# Fitting a minibinder to the strand edge of a CinA family protein

The surface this binder covers is the edge of a beta strand, together with nearby loops and helices that offer a few leucines and some charged side chains. It belongs to a CinA family protein from Streptosporangiaceae, and its partner is a 64-residue minibinder. All structures and binding effects here are model predictions, so experiments could show something different.

Target sequence: MIALLAGRGETVAVAESLTAGLIGAALTTPPGASAAFTGGVLSYATELKRRLLGVPSDLLEREGAVHPGVAAAMAAGVRELTGATYGLAATGVAGPDPQDGKPVGTVHLAVSGPAGRVWHRDLHLNGTREEIRRCTANEAVDLLRAALEPSPEEHSG

Starting binder: GDDDDDDPDAIVFLSAAMSEERARKTIEIVAEEVGDANVRIELSPDMPPATRRRLLGAIRRLFN

Structure prediction before any mutation:
């Protein structure tokens, strides 16, 4: 996957919240992965999702930070901030407490790519905080893989 | 105290895969957008040393 990006002259950046760096770590585990990983944003404060990643303030006010639209905006924002070809984002609730009216295990993933393309995945995970964070990272990497594979017309959105 | 800088509101990580020009532009955007928020910029140790030194200088000037 990262080797495919590197061979195409393409890059990826990540926007992480609940996963606190686990997505970036998963992406860079294979040898040579650093050639395509431009970096990312670990955003702990909701306000910085707006300021650094361009997440609309009205969306954050209506829906909170755990929402599929927020994941999509985070992915687009980190892509634009870093100049990467793809942005990959995750927002969700690892626990132990619910957040933004959402139960533990609620996770939204997004990939932003060229020409305004967006891929989404919504998760409802069970497990400990550590298990939720790790599963989220694995699913985020899988979503990026799916976005990179040529396939007959995947549905946007 | 709690003047410890290990609790930022966000961390922006820039890796060696970024060109120096893009990395500098990213640093400038972050400095402009964050105001007084506690944001840390981290540079990959794999960046060429001269590039890393120049970018650290820019960070220090912009995040004073």
């Amino acid at each position: 996957m990262i080797a495919l990006l590197a061979g195409r002259g393409e890059t990826v950046a990540v926007a992480e919240s609940l996963t606190a760096g686990l997505i970036g770590a998963a992406l860079t585990t294979p040898p040579g992965a650093s050639a395509a990983f431009t970096g990312g944003v670990l955003s702990y404060a909701t306000e910085l999702k707006r300021r650094l990643l361009g997440v609309p303030s009205d969306l954050l006010e209506r829906e909170g930070a755990v929402h599929p639209g927020v994941a999509a905006a985070m992915a687009a924002g980190v892509r634009e901030l870093t100049g990467a070809t793809y942005g990959l984002a995750a927002t969700g609730v690892a626990g132990p407490d619910p957040q933004d009216g959402k139960p533990v295990g609620t996770v939204h993933l997004a990939v932003s790519g060229p020409a305004g393309r967006v891929w989404h995945r919504d998760l409802h995970l069970n497990g400990t905080r550590e298990e939720i964070r790790r599963c989220t990272a694995n699913e985020a990497v899988d979503l990026l893989r799916a976005a990179l594979e040529p396939s007959p017309e995947e549905h946007s959105g | 105290g709690d003047d410890d800088d290990d609790d930022p509101d966000a961390i922006v990580f820039l890796s060696a895969a970024m060109s120096e020009e893009r990395a500098r532009k990213t640093i400038e955007i972050v400095a402009e957008e964050v105001g007084d928020a506690n944001v840390r910029i981290e540079l990959s140790p794999d960046m060429p040393p001269a590039t890393r030194r120049r970018l650290l200088g820019a960070i220090r000037r912009l995040f004073n």

At the start, binder residues 9 to 15 run along the target strand, making backbone hydrogen bonds with target T38, G40, L42, Y44 and A45. The binder's first helix lies across target R51, L52, L81 and T82. Each round edits the running best, initially this starting design.

## Round 1

Changing V to T at position 30, E to D at 33 and G to S at 35 makes a predicted looser binder than the running best. In the helix, V30 touches target L52 and L81, whereas the more polar T30 keeps only L52. D33 retains the backbone hydrogen bond to target R51, and loop residue S35 finds no steady partner. A hydroxyl between two leucines is a plausible cost. The edits are dropped.

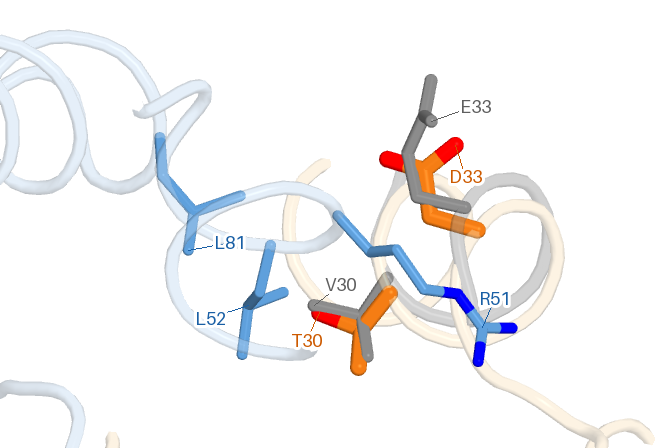
V to T at position 30 and E to D at 33, with old side chains gray, new ones orange and target R51, L52 and L81 blue. Here and below, any dashes link polar atoms that lie close in one sampled model; a bond that most other predictions lack is treated as absent in the text.

## Round 2

D to N at position 9, A to M at 17 and V to Q at 34 are expected to lower affinity. In the binder's loops, N9 keeps its backbone bond to target Y44 but loses A45 and L48, while M17 holds target A35 but loses A36 and T38. In the helix, Q34 gives up valine's contact with target L52. The interface thins at all three sites, and the running best stands.

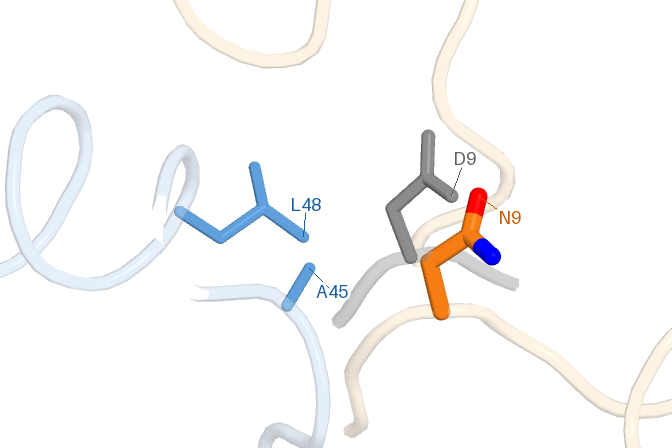
D to N at position 9, beside target A45 and L48.

## Round 3

Introducing F to R at position 13, T to Y at 26 and G to Y at 35 sharply lowers predicted affinity. R13 keeps the strand pairing but trades the ring's contacts with target F37 and G39 for L42. Y26 adds contact with target T82 but loses threonine's hydrogen bond to the L81 backbone, and Y35 only grazes target R51. A charge in the ring's nonpolar seat is probably costly. None of this is kept.

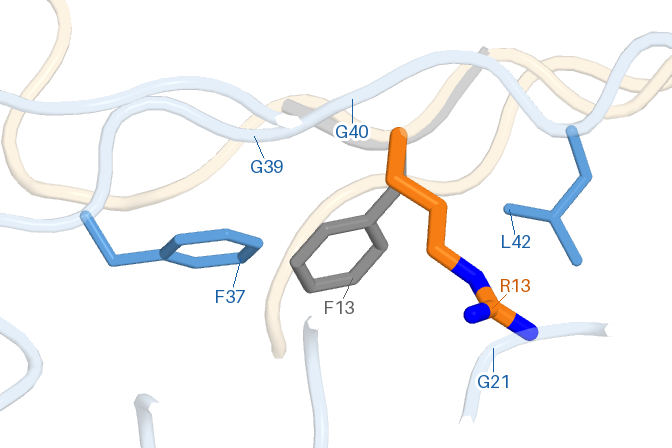
F to R at position 13, among target F37, G39, G40 and L42.

## Round 4

A strand edit and a helix edit, L to H at position 14 and R to L at 22, weaken modelled binding. Position 14 stays at the interface's margin. R22 rests against target T82 and G83, whereas L22 only brushes T82, suggesting that leucine lacks the reach. The starting design remains the running best.

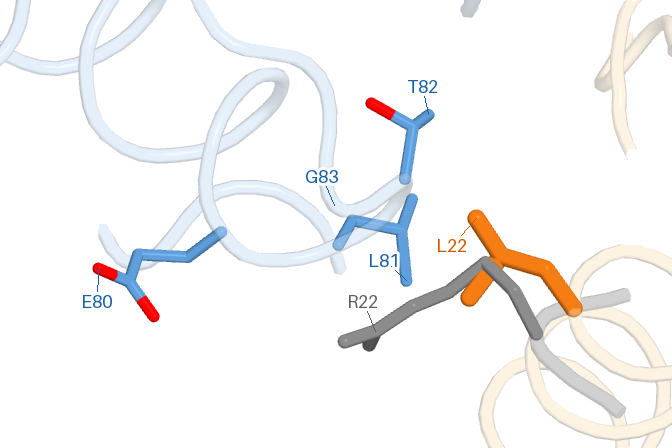
R to L at position 22, near target L81, T82 and G83.

## Round 5

Changing I to T at position 29, E to K at 33 and D to R at 46 is predicted to make a tighter binder. T29 still touches target L81. K33 keeps the backbone bond to target R51 and now also lies against that residue, while loop residue R46 comes just within reach of target S34. The contacts change too little to identify the cause. All three edits enter the running best.

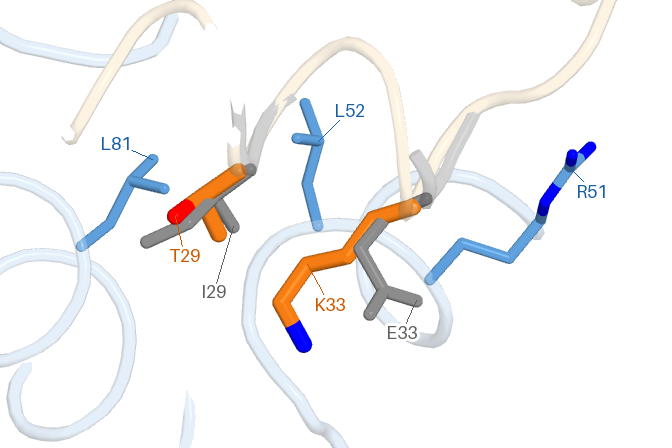
E to K at position 33 and I to T at 29, with target R51, L52 and L81.

## Round 6

L to M at position 14, D to L at 36 and R to E at 46 are expected to reduce affinity. None of these positions has more than a glancing contact before or after. Elsewhere, binder V30 loses target L81 and binder V39 loses target L48, so the cost may be indirect. The edits are set aside.

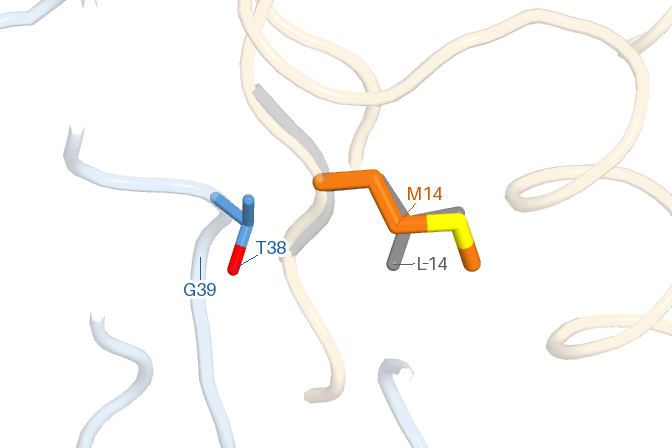
L to M at position 14, beside target T38 and G39.

## Round 7

Introducing M to Y at position 18 and K to W at 33 greatly lowers computed affinity. Y18 keeps the loop's contacts with target T38 and T82 and adds a hydrogen bond to the T82 backbone. W33 shifts its packing from target R51 to L52, and binder D36 gains a salt bridge to R51. However, binder R22, V34 and V39 each lose an interaction, perhaps because the bulky rings disturb the fit. The round 5 design stays.

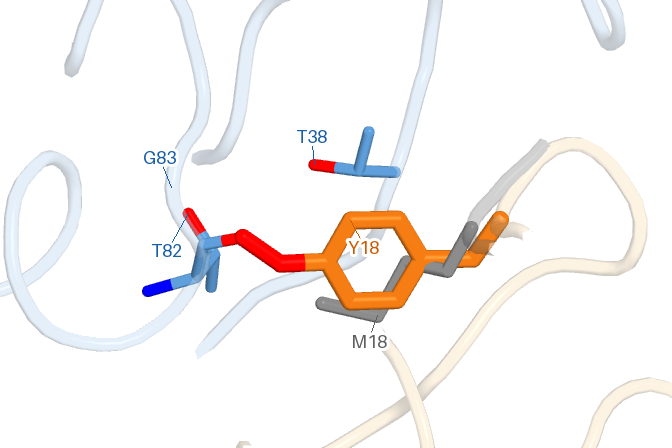
M to Y at position 18, with target T38, T82 and G83.

## Round 8

A loop edit and a helix edit, S to R at position 15 and V to G at 34, strengthen predicted binding. R15 preserves serine's hydrogen bonds to the backbone of target F37 and T38 and extends its packing to G39. G34 and binder V30 lose target L52, but binder V39 picks it up, and binder F13 reaches target V14. Closer seating along the strand may explain the gain. Both edits carry forward.

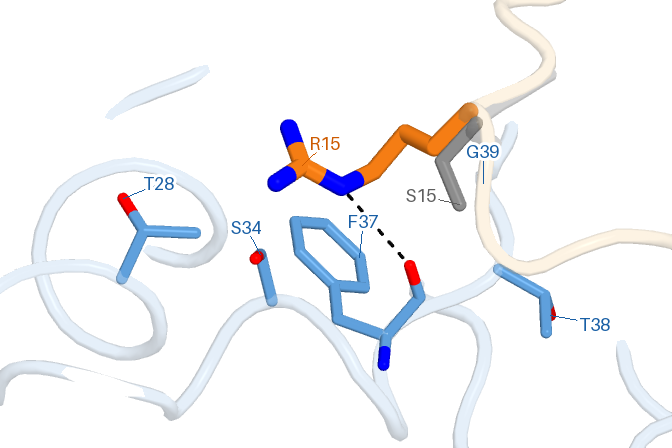
S to R at position 15, with target F37, T38 and G39.

## Round 9

Changing R to Y at position 15, R to Y at 22 and V to F at 30 makes a far looser binder in the prediction. The old side chains touch target F37 to G39, G83 and L81, respectively. The edited binder cannot be placed reliably, so crowding by three rings is only a guess. The edits are discarded.

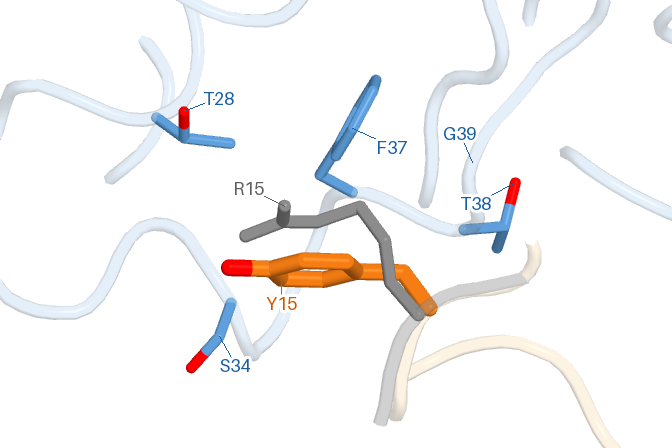
R to Y at position 15, with target F37, T38 and G39.

## Round 10

E to R at position 32, K to R at 33 and G to V at 35 are expected to raise affinity. In the running best, K33 makes just a backbone bond to target R51. R33 keeps it, lies against target R51 and L52, hydrogen bonds to the L52 backbone and forms a salt bridge with target E80. V35 takes over G34's backbone bond to target R51, while position 32 still has no steady contact. Arginine's broad guanidinium group can serve several acceptors at once, making R33 a plausible contributor, though it is not tested alone. All three edits are kept.

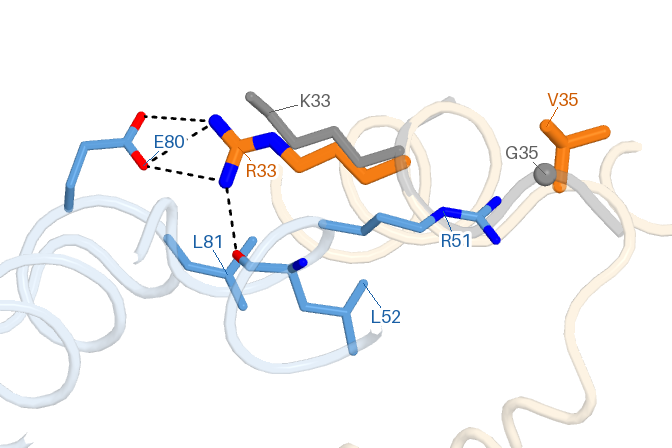
K to R at position 33 and G to V at 35, with target R51, L52, E80 and L81.

## Round 11

Introducing I to V at position 11 and V to M at 39 leaves predicted affinity about the same. V11 keeps its backbone bond and packing with target L42 but no longer reaches Y44. M39, on the second strand, keeps target L52 and loses L48. Those lost contacts appear dispensable here, but the running best is unchanged.

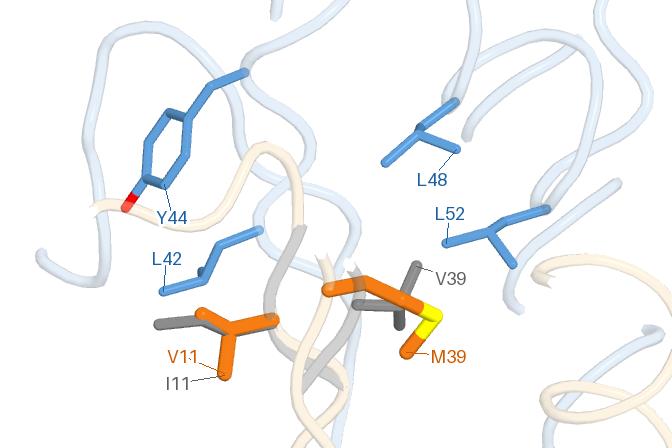
I to V at position 11 and V to M at 39, with target L42, Y44, L48 and L52.

## Round 12

Three interface edits, I to K at position 11, R to Y at 33 and V to A at 39, greatly weaken modelled binding. K11 loses target Y44, and A39 loses target L52 and scarcely reaches L48. Y33 retains only the backbone bond to target R51. Since round 11 tolerates losing Y44, likelier costs are the missing arginine network, reduced leucine packing or a charge beside target L42. The edits are dropped.

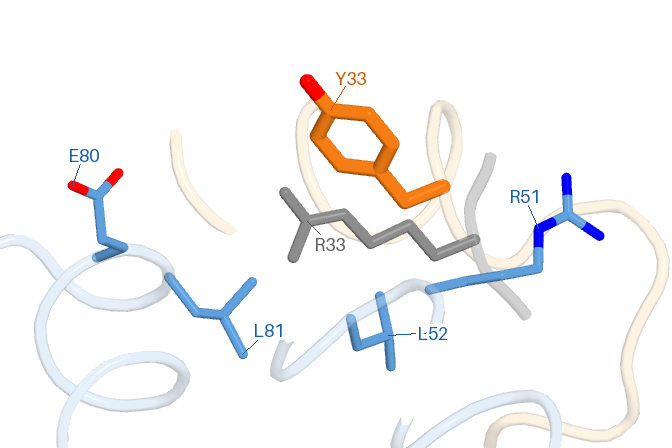
R to Y at position 33, with target R51, L52, E80 and L81.

## Round 13

Changing F to L at position 13 and R to W at 33 is predicted to make a much looser binder. L13 maintains strand pairing but no longer reaches target V14 or F37. W33 still covers target R51 and L52, yet loses the E80 salt bridge and the bond to the L52 backbone. Nonpolar contact alone seems insufficient at one or both sites. Neither edit is kept.

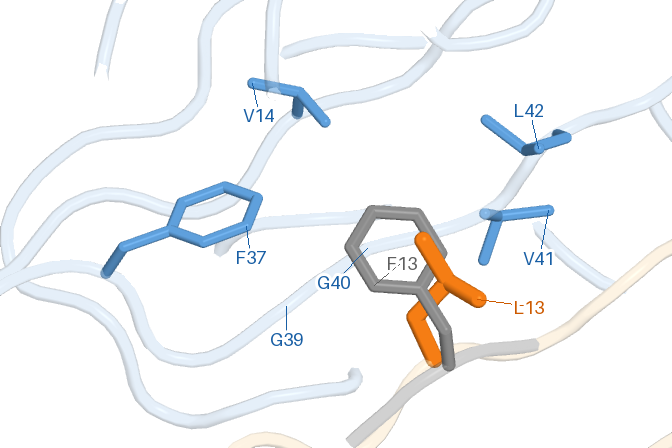
F to L at position 13, among target V14, F37, G39 and L42.

## Round 14

V to I at position 12 and A to E at 37 are expected to lower affinity. On the strand, I12 turns a faint contact with target L52 into real packing, and loop residue E37 still touches target L48. Meanwhile, binder R33 loses its packing with target R51 and its salt bridge to E80. That indirect loss may outweigh the local gain, and the running best stands.

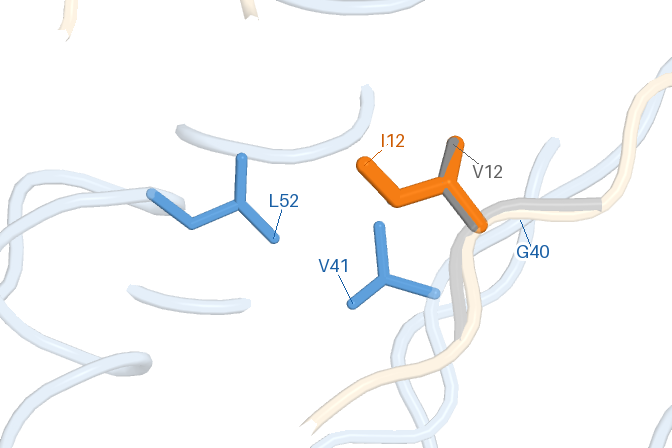
V to I at position 12, near target G40, V41 and L52.

## Round 15

Introducing R to Y at position 22 and R to G at 33 sharply lowers computed affinity. Y22 preserves contact with target T82 and G83, but G33 keeps only the backbone bond to target R51. Glycine removes the side-chain network and may also destabilize the helix. Both edits are rejected.

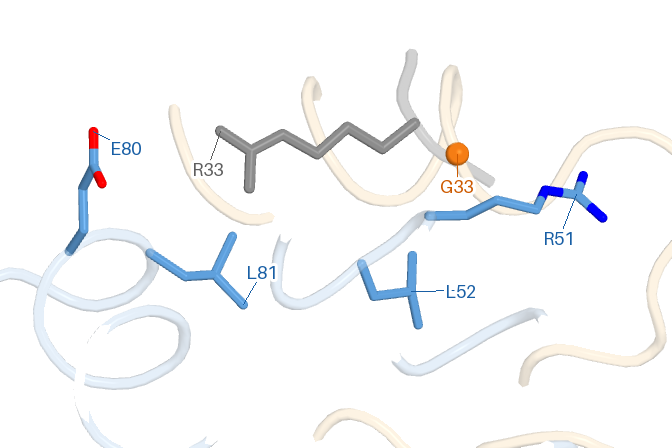
R to G at position 33, with target R51, L52, E80 and L81.

## Round 16

One loop edit and two helix edits, M to T at position 18, T to Y at 26 and G to Y at 34, greatly weaken predicted binding. Beforehand, M18 touches target T38 and T82, T26 hydrogen bonds to target L81, and G34 skims target R51 and L52. The tyrosines may not fit, but no dependable complex emerges to confirm this. The round 10 design stays.

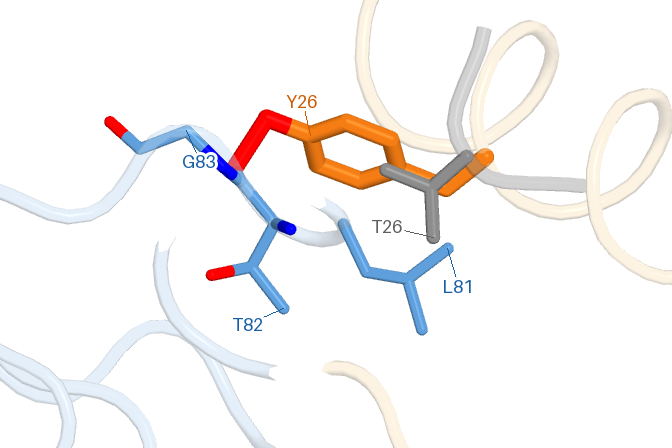
T to Y at position 26, with target L81, T82 and G83.

## Round 17

Changing R to Q at position 15, R to N at 33 and A to M at 37 makes a predicted looser binder. Q15 retains its packing but loses the hydrogen bond to target F37. N33 bonds to the target R51 backbone but loses L52 and E80. M37 adds contact with target E47, apparently too little to offset the shorter, neutral side chains. The edits are dropped.

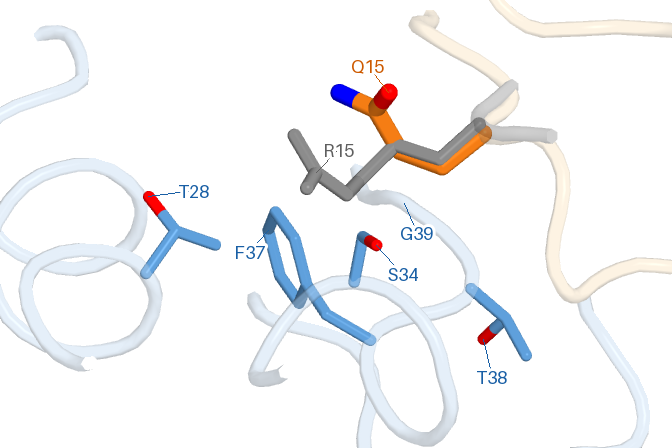
R to Q at position 15, with target F37, T38 and G39.

## Round 18

D to W at position 9, R to M at 15 and M to V at 18 are expected to reduce affinity. W9 makes the same contacts as aspartate. M15 loses the hydrogen bond to target F37 and contact with G39, while the shorter V18 loses target T82 and only grazes T38. These loop losses are the likeliest explanation, and the edits are not kept.

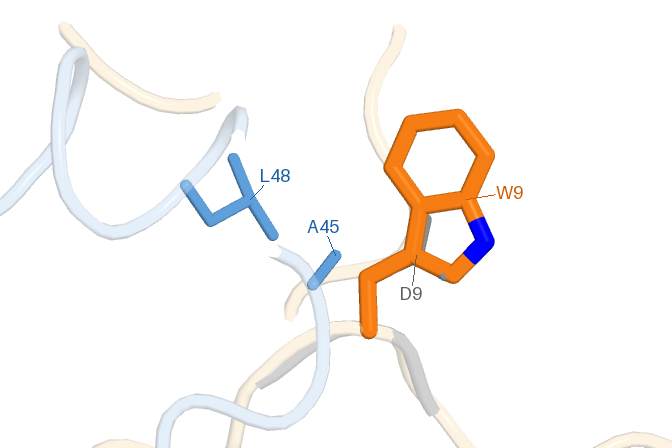
D to W at position 9, beside target A45 and L48.

## What this target wants

The overall best is the round 10 design, predicted to bind far better than the start, with a confidently modelled interface. Its new residues are R15, T29, R32, R33, G34, V35 and R46.

Final binder: GDDDDDDPDAIVFLRAAMSEERARKTIETVARRGVDANVRIELSPRMPPATRRRLLGAIRRLFN

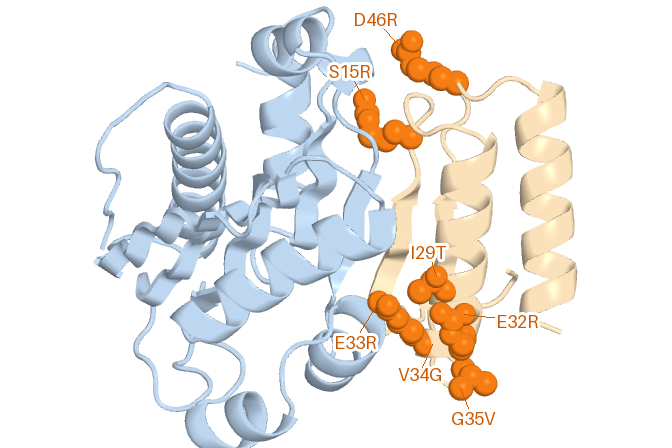
The final complex, with the target pale blue, the binder pale orange and side chains that differ from the start as orange spheres.

Every round combines edits, so preferences at single positions are inferences. The predictions favor a binder strand paired with the target's edge, with phenylalanine at 13 reaching target V14 and F37, and arginine at 15 combining packing with a hydrogen bond to the target backbone. On the helix, they favor arginine at 33, linking target R51, L52 and E80.

Around these anchors, they favor long, flexible side chains at binder 18 and 22 near target T82, compact ones at 26 and 30 against target L81, and glycine at 34. Conservative nonpolar swaps at 11 and 39 appear tolerated. The predictions argue against replacing F13, R15 or R33, and against adding aromatic rings to the helix face that meets the target, since every design that does so fares far worse.